# Nanobody design review: a CARD domain-containing protein

The target was a CARD domain-containing protein from Theria.

Target sequence: MAAPSAGSQSALQPKEQMAADRGRRMLRGCGMHPDHQEALKKNRVVLAKELLLSELLEHLLERDIITLEMREHIQAKTGSFGQNVELLNLLPKRGPQAFDAFCEALHA

Starting nanobody, numbered sequentially rather than by an antibody scheme: QLQLVESGGGLVQAGGSLRLSCTASGSTASMGWFRQGPGKEREFVAVIYGDGGITYYVDSVKGRFTISRDNAKNTLYLQMNSLKSEDTAVYYCAASRHLRTSYPYWGKGTRVTVSS

This is the structural model for those sequences.
Amino acid sequence: MAAPSAGSQSALQPKEQMAADRGRRMLRGCGMHPDHQEALKKNRVVLAKELLLSELLEHLLERDIITLEMREHIQAKTGSFGQNVELLNLLPKRGPQAFDAFCEALHA
Amino acid sequence: QLQLVESGGGLVQAGGSLRLSCTASGSTASMGWFRQGPGKEREFVAVIYGDGGITYYVDSVKGRFTISRDNAKNTLYLQMNSLKSEDTAVYYCAASRHLRTSYPYWGKGTRVTVSS
Repeated sequence: MAAPSAGSQSALQPKEQMAADRGRRMLRGCGMHPDHQEALKKNRVVLAKELLLSELLEHLLERDIITLEMREHIQAKTGSFGQNVELLNLLPKRGPQAFDAFCEALHA
Repeated sequence: QLQLVESGGGLVQAGGSLRLSCTASGSTASMGWFRQGPGKEREFVAVIYGDGGITYYVDSVKGRFTISRDNAKNTLYLQMNSLKSEDTAVYYCAASRHLRTSYPYWGKGTRVTVSS
């Protein structure tokens, strides 16, 4: 059974995913803090409407919050709203550092 | 035209606390605090996005400063604890109607002096 990770829409090569996931698995062992999850939930509509992902995704990739496969999956969604929603669905699953990295990237 | 009015600045001893306020004349999507110390460029301090809970701080104030907002009053706050002499500056409120880091609207500033 091929149980792909978050990039399940396309065929992911296990070696690339495994190498990219190794460091993040050490950090993702603790989930996102509930207060941070609530902040994302409270602001979901304005974030979905207004996030500008071009530089933001590169910042998240640099910090290993998302993988290349995850970026491709997000970018495959139609329209900016759909891409923003995909990112917002993904962030709570990316470990305890994802929220702070997102806030830093949003500021940049 | 969005107008921003700051208050709460003053003289305080090191280790002390102050709370700055900034009232906006209309709705905003992002609001932040900047500061300019003597002889320095204006620098970012903290920002709050949307209805609250999404915040970012410059490293030098993390753990000491808390940004918050009261949406019913269109008011932004900066709670400043454990103040240090390097926090001496004019503090400016800034805002945008969008989730952006460029801020078209600025207050006149409020002065904070931290004495040793």

All structures and binding outcomes described here were predicted by computation, and none was measured.

## CDR2, CDR1 and the target's K42 to V46 stretch

The first mutant changed G to L at position 52, in the binder's CDR2, and the prediction was that its hold on the target should weaken sharply. G52 had made a backbone hydrogen bond to target N43, whereas with leucine the complex could not be modelled reliably. Glycine can fit tight spaces and adopt backbone angles that other residues resist, and either property may have mattered here. The starting design remained the running best.

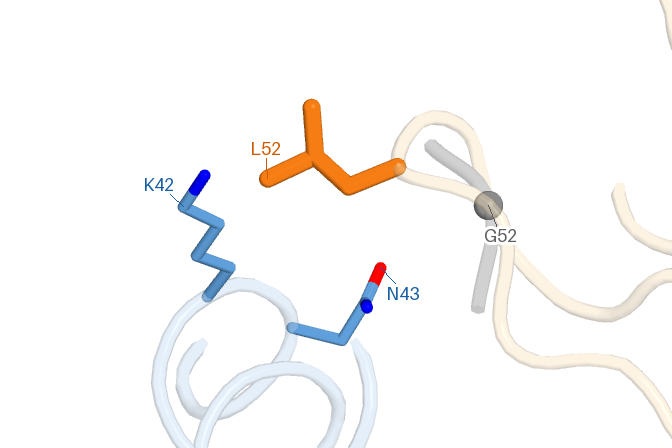
G to L at binder position 52 beside target K42 and N43, with the old side chain in gray, the new one in orange and target residues in blue. Dashes in these pictures mark polar contacts in a single prediction; the description keeps to bonds found in a majority of the models.

In this binder, A to I at position 29, in CDR1, greatly boosted predicted binding. Alanine had made no consistent contact, but isoleucine rested against target V46, suggesting that the larger hydrophobic group reached a surface that a methyl could not cover. In CDR3, binder H98 also gained a hydrogen bond to target E50, and binder L99 began to pack against target L51. This mutant became the running best.

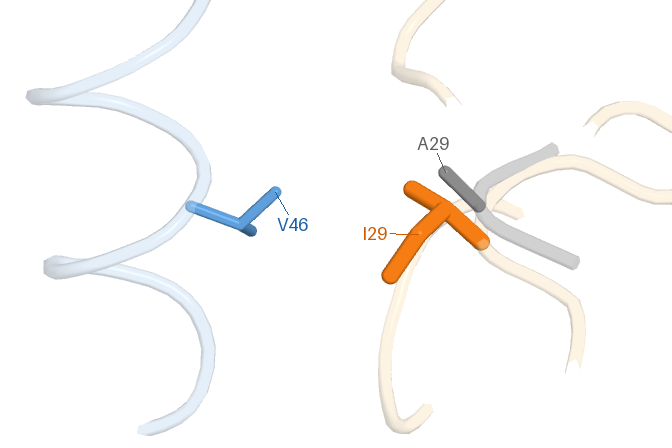
A to I at binder position 29, shown with target V46.

## Around target E104 and H107

The mutant with T to S at position 101, in CDR3, was classed by the prediction as affinity-preserving. Threonine had lain against target H107, while serine hydrogen-bonded to that residue's backbone. Next to it, binder R100 gained a hydrogen bond to the backbone of target E50 and packing against target L52. The new contacts brought no clear advantage, and T101 was retained.

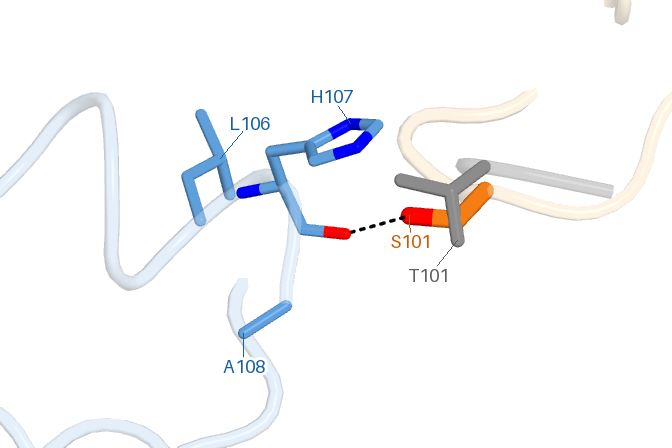
T to S at binder position 101, shown with target L106, H107 and A108.

After Y to D at position 56, just past CDR2, the computed affinity was much lower. Aspartate still touched target E104 and H107, as tyrosine had, so the contact partners alone did not explain the drop. The mutation probably cost the broad surface of the ring while placing a negative charge beside the acidic E104. It was not kept.

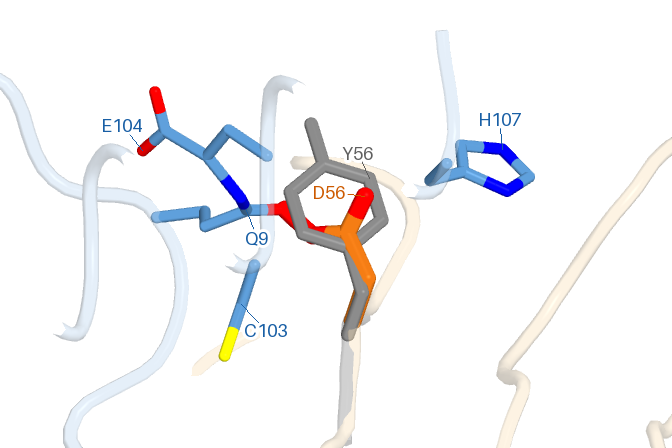
Y to D at binder position 56, shown with target C103, E104 and H107.

Taken on its own, Y to L at position 56 appeared to disfavor modelled binding strongly. Leucine also preserved the contacts with target E104 and H107, and since it is uncharged, repulsion could not account for both results. A flat aromatic ring may fit this surface better than a shorter, branched side chain. The running best kept Y56.

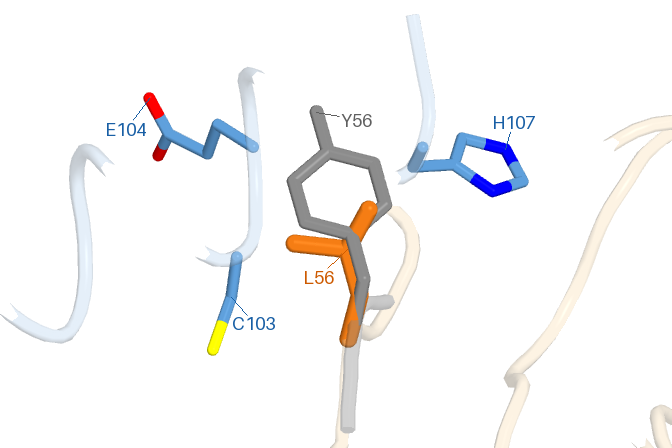
Y to L at binder position 56, shown with target C103, E104 and H107.

## Along the target helix from K42 to E50

For the modelled complex, G to S at position 52 was an affinity-reducing change. Serine retained the backbone hydrogen bond to target N43, so no lost contact accounted for the result. The penalty was milder than with leucine, consistent with a position where even a small side chain is awkward and bulk is worse. Glycine stayed.

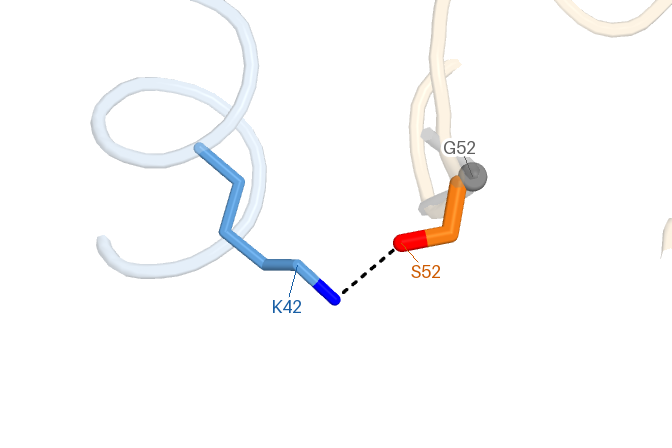
G to S at binder position 52, shown with target K42.

When D to E at position 51 was applied, binding to the target was expected to strengthen. Both residues made the same backbone hydrogen bond to target N43, leaving the gain unexplained by any change in contacts. The longer side chain may have sat more comfortably near target K42. This mutant became the running best, carrying E51 together with I29.

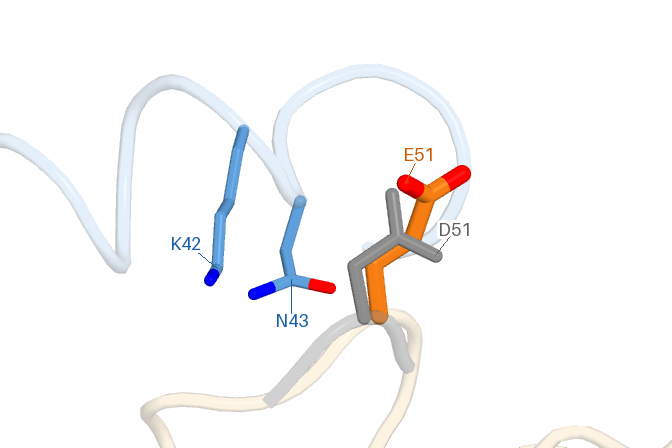
D to E at binder position 51, shown with target K42 and N43.

In this binder, L to A at position 99 greatly reduced predicted binding. The CDR3 leucine had nestled among target L47, E50, L51 and L106 and made a backbone hydrogen bond to E50. Alanine kept only the packing against E50. The likely reading was that leucine served as a hydrophobic anchor, bridging target leucines far apart in sequence and holding its own backbone in position. L99 was retained.

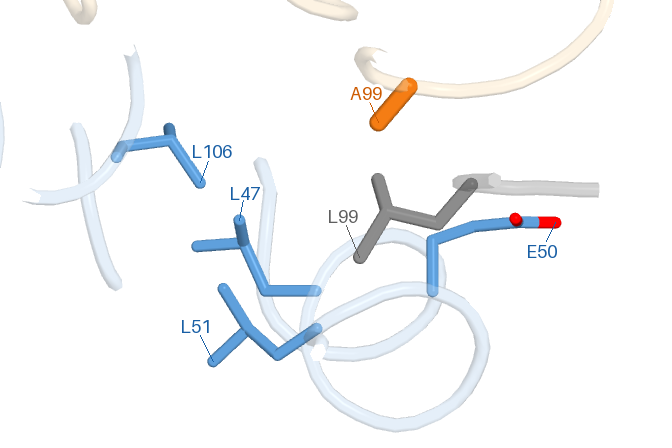
L to A at binder position 99, shown with target L47, E50, L51 and L106.

The mutant with G to R at position 52 was predicted to be strongly affinity-lowering. Arginine preserved the backbone hydrogen bond to target N43, lay along target K42 and hydrogen-bonded to its backbone, while binder Y56 gained contact with target C103. These additions presumably failed to repay the cost of replacing glycine, and a positive charge beside a lysine may have added to it. The running best was unchanged.

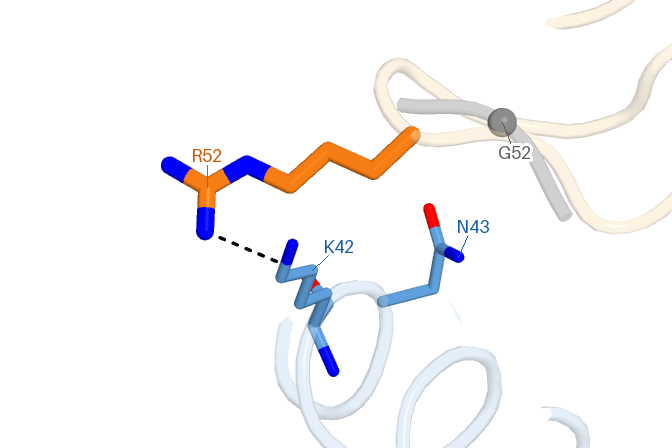
G to R at binder position 52, shown with target K42 and N43.

After E to Q at position 51, the computed affinity was about the same. The backbone hydrogen bond to target N43 persisted. Glutamine has the length of glutamate without its charge, so the result argued against attraction to target K42 as the main reason glutamate had outperformed aspartate. E51 stayed in place.

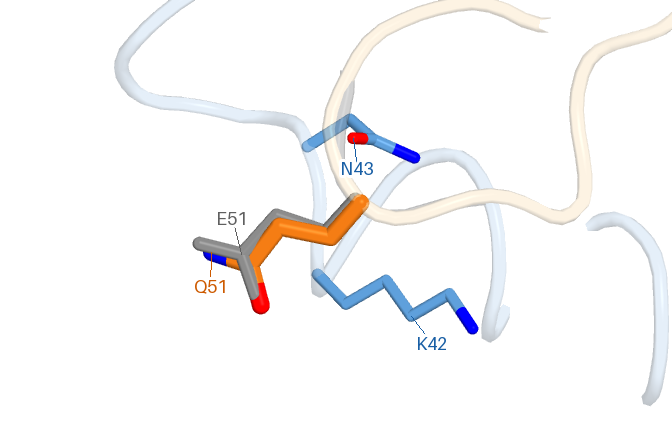
E to Q at binder position 51, shown with target K42 and N43.

## The edges of the interface and the patch at target L47 and F99

By itself, Y to G at position 56 appeared to disfavor binding in the prediction. The packing against target E104 and H107 shrank to a glancing contact with H107, and binder L99 lost its contact with target L106. Binder K62 gained a salt bridge with target E104, which may explain why the penalty was smaller than those seen with aspartate and leucine on the previous running best. The mutation was dropped.

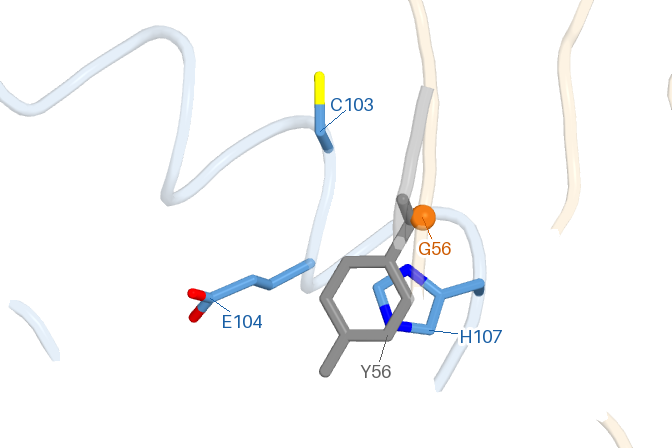
Y to G at binder position 56, shown with target C103, E104 and H107.

In the modelled complex, G to L at position 53 was an affinity-reducing change. Glycine had only grazed target A39 and F99, whereas leucine pressed against A39 and no longer brushed F99. Firmer local contact did not help, possibly because this part of CDR2 needed the compactness or backbone freedom of glycine. G53 was retained.

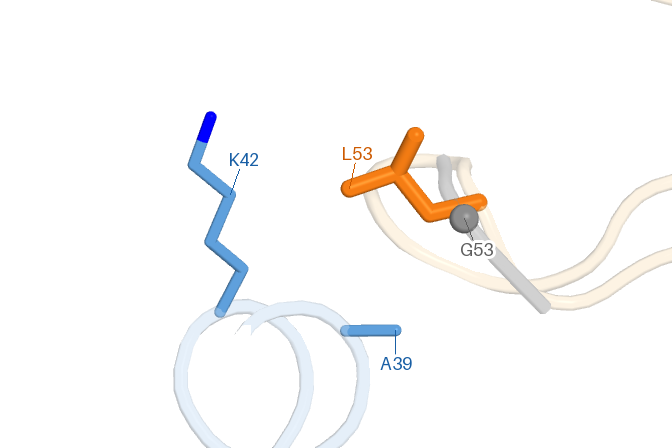
G to L at binder position 53, shown with target A39 and K42.

With R to H at position 97, binding was expected to persist essentially unchanged. Arginine and histidine each made only marginal contact with target E50. Although arginine and glutamate can form a salt bridge, this CDR3 position seemed too peripheral for its charge to matter much. The running best kept R97.

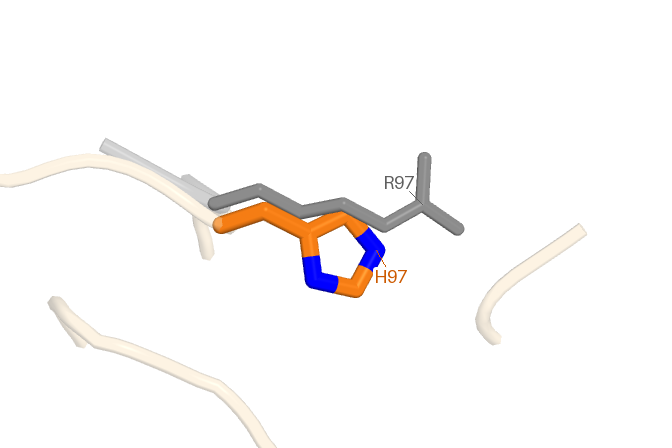
R to H at binder position 97, with no target residue near enough to be drawn.

In this binder, I to L at position 54 did not appreciably alter predicted binding. Isoleucine had sat against target N43, L47 and F99, and leucine kept those partners while also reaching target A39. This largely hydrophobic patch apparently accepted either branching pattern in a side chain of the same size. I54 was carried forward.

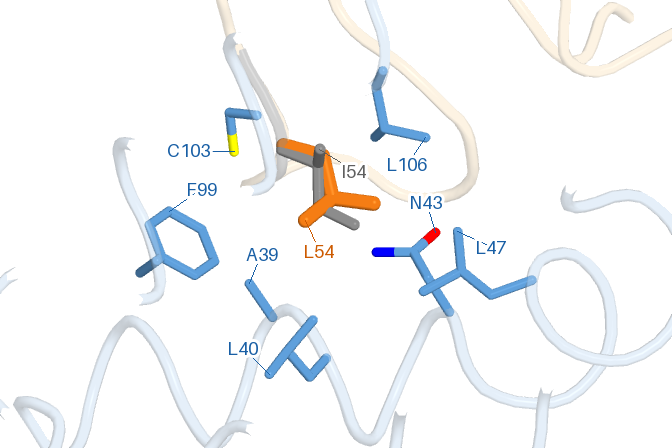
I to L at binder position 54, with target residues including A39, N43, L47 and F99.

## CDR1 and the side chains facing target K42 and H107

The mutant with I to Y at position 29 was classed as affinity-lowering in the prediction. Tyrosine maintained the contact with target V46 and added a hydrogen bond to target N43, but binder I54 lost its packing against target L47. The larger ring may have shifted the binder enough to trade a useful hydrophobic contact for a less valuable polar one. I29 stayed.

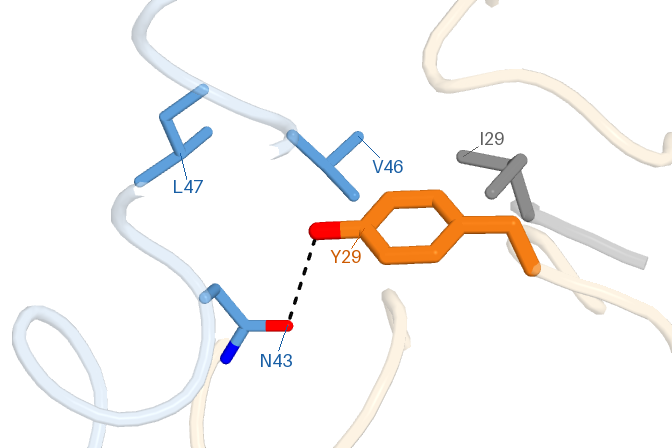
I to Y at binder position 29, shown with target N43, V46 and L47.

After E to Y at position 51, the modelled affinity was much the same. The backbone hydrogen bond to target N43 survived, and elsewhere binder T101 lost its contact with target H107 at no evident net cost. Glutamate, glutamine and tyrosine thus fared alike, suggesting a position tolerant of varied side chains longer than aspartate. E51 was retained.

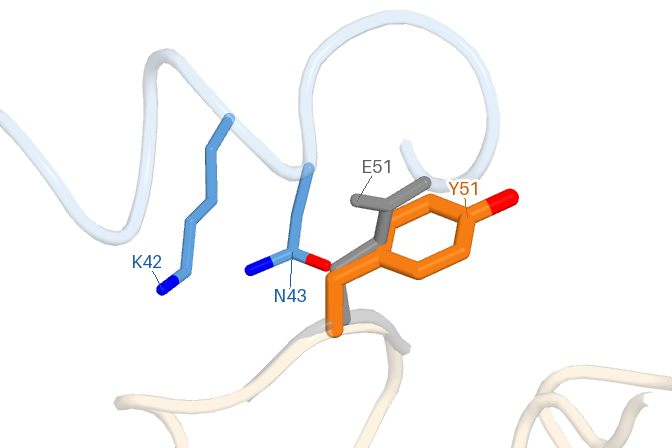
E to Y at binder position 51, shown with target K42 and N43.

Taken alone, I to A at position 29, a return to the starting residue, appeared to disfavor predicted binding. Alanine scarcely reached target V46, and binder L99 lost its packing against target L51 and L106. This supported the inference that isoleucine both covered V46 and helped seat CDR3 against the target. The running best kept I29.

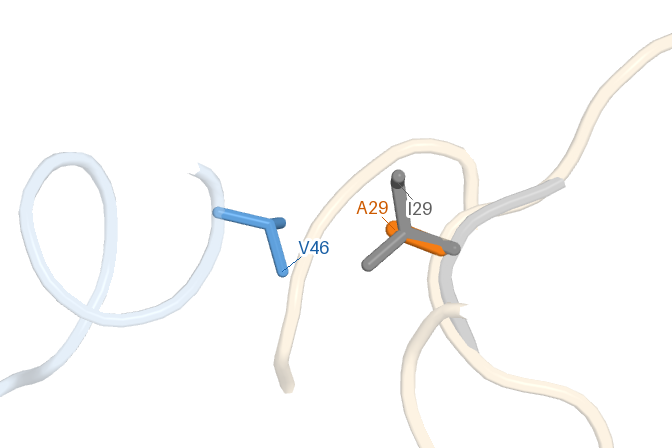
I to A at binder position 29 beside target V46, with the earlier binder superimposed on the new pose.

For the binder in complex with the target, Y to W at position 56 was computed to be affinity-neutral. Tryptophan kept the contacts with target E104 and H107 and extended to target C103. Unlike aspartate, leucine and glycine, it matched tyrosine, which pointed to the aromatic face, more than the hydroxyl, as the useful feature. Y56 remained.

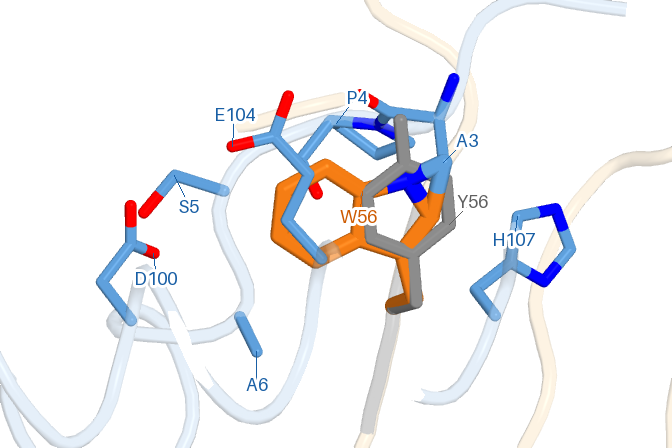
Y to W at binder position 56, with the earlier binder superimposed on the new pose and target residues including D100, E104 and H107.

When S to T at position 30 was applied, binding was predicted to strengthen. Neither residue made a lasting contact with the target, so the interface contacts offered no explanation. The β-branched threonine may have steadied CDR1 next to I29, although that was only conjecture. This mutant became the running best.

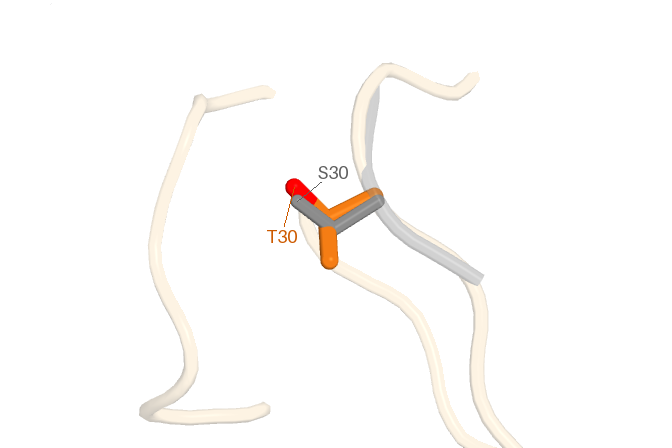
S to T at binder position 30, with no target residue near enough to be drawn.

## The interface as a whole

The best design overall combined A to I at position 29, S to T at position 30 and D to E at position 51. Its predicted binding was far better than that of the starting nanobody, and its interface was modelled with confidence. In that model, binder E51 lay against target K42 as well as making its backbone hydrogen bond to target N43.

Final sequence: QLQLVESGGGLVQAGGSLRLSCTASGSTITMGWFRQGPGKEREFVAVIYGEGGITYYVDSVKGRFTISRDNAKNTLYLQMNSLKSEDTAVYYCAASRHLRTSYPYWGKGTRVTVSS

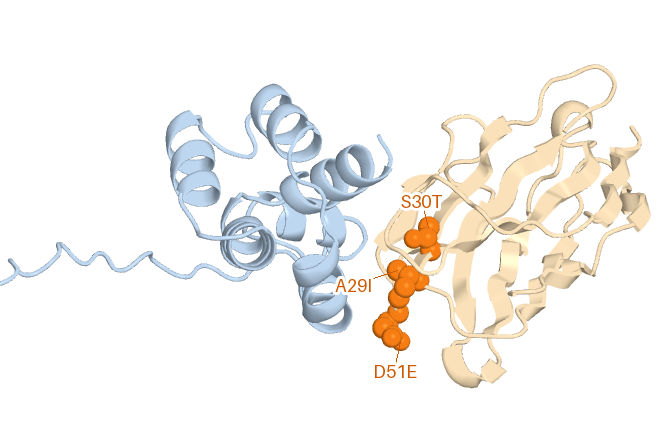
The whole final complex, with the target in pale blue, the binder in pale orange and the side chains that differ from the start as orange spheres.

The predictions favored a binder that covered the target's helical surface with well-fitted hydrophobic side chains. Leucine at binder position 99 engaged target L47, L51 and L106, isoleucine at 29 covered target V46, and either isoleucine or leucine at 54 suited the patch at target L47 and F99. Position 56 did best with an aromatic ring, tyrosine or tryptophan, against target E104 and H107. Binder F44, Y49 and H98 contacted target H107, L106 and E50 respectively, but were never varied.

In CDR2, where the backbone hydrogen-bonded to target N43, the predictions favored glycine at 52 and 53 and a residue longer than aspartate at 51, with no need for a charge. They preferred threonine to serine at 30 and were indifferent to the mutations tried at 97 and 101. They argued against adding side chains at 52 or 53, removing the ring at 56, trimming 29 or 99 to alanine, and enlarging 29 to tyrosine, even where such a mutation brought a new hydrogen bond or salt bridge.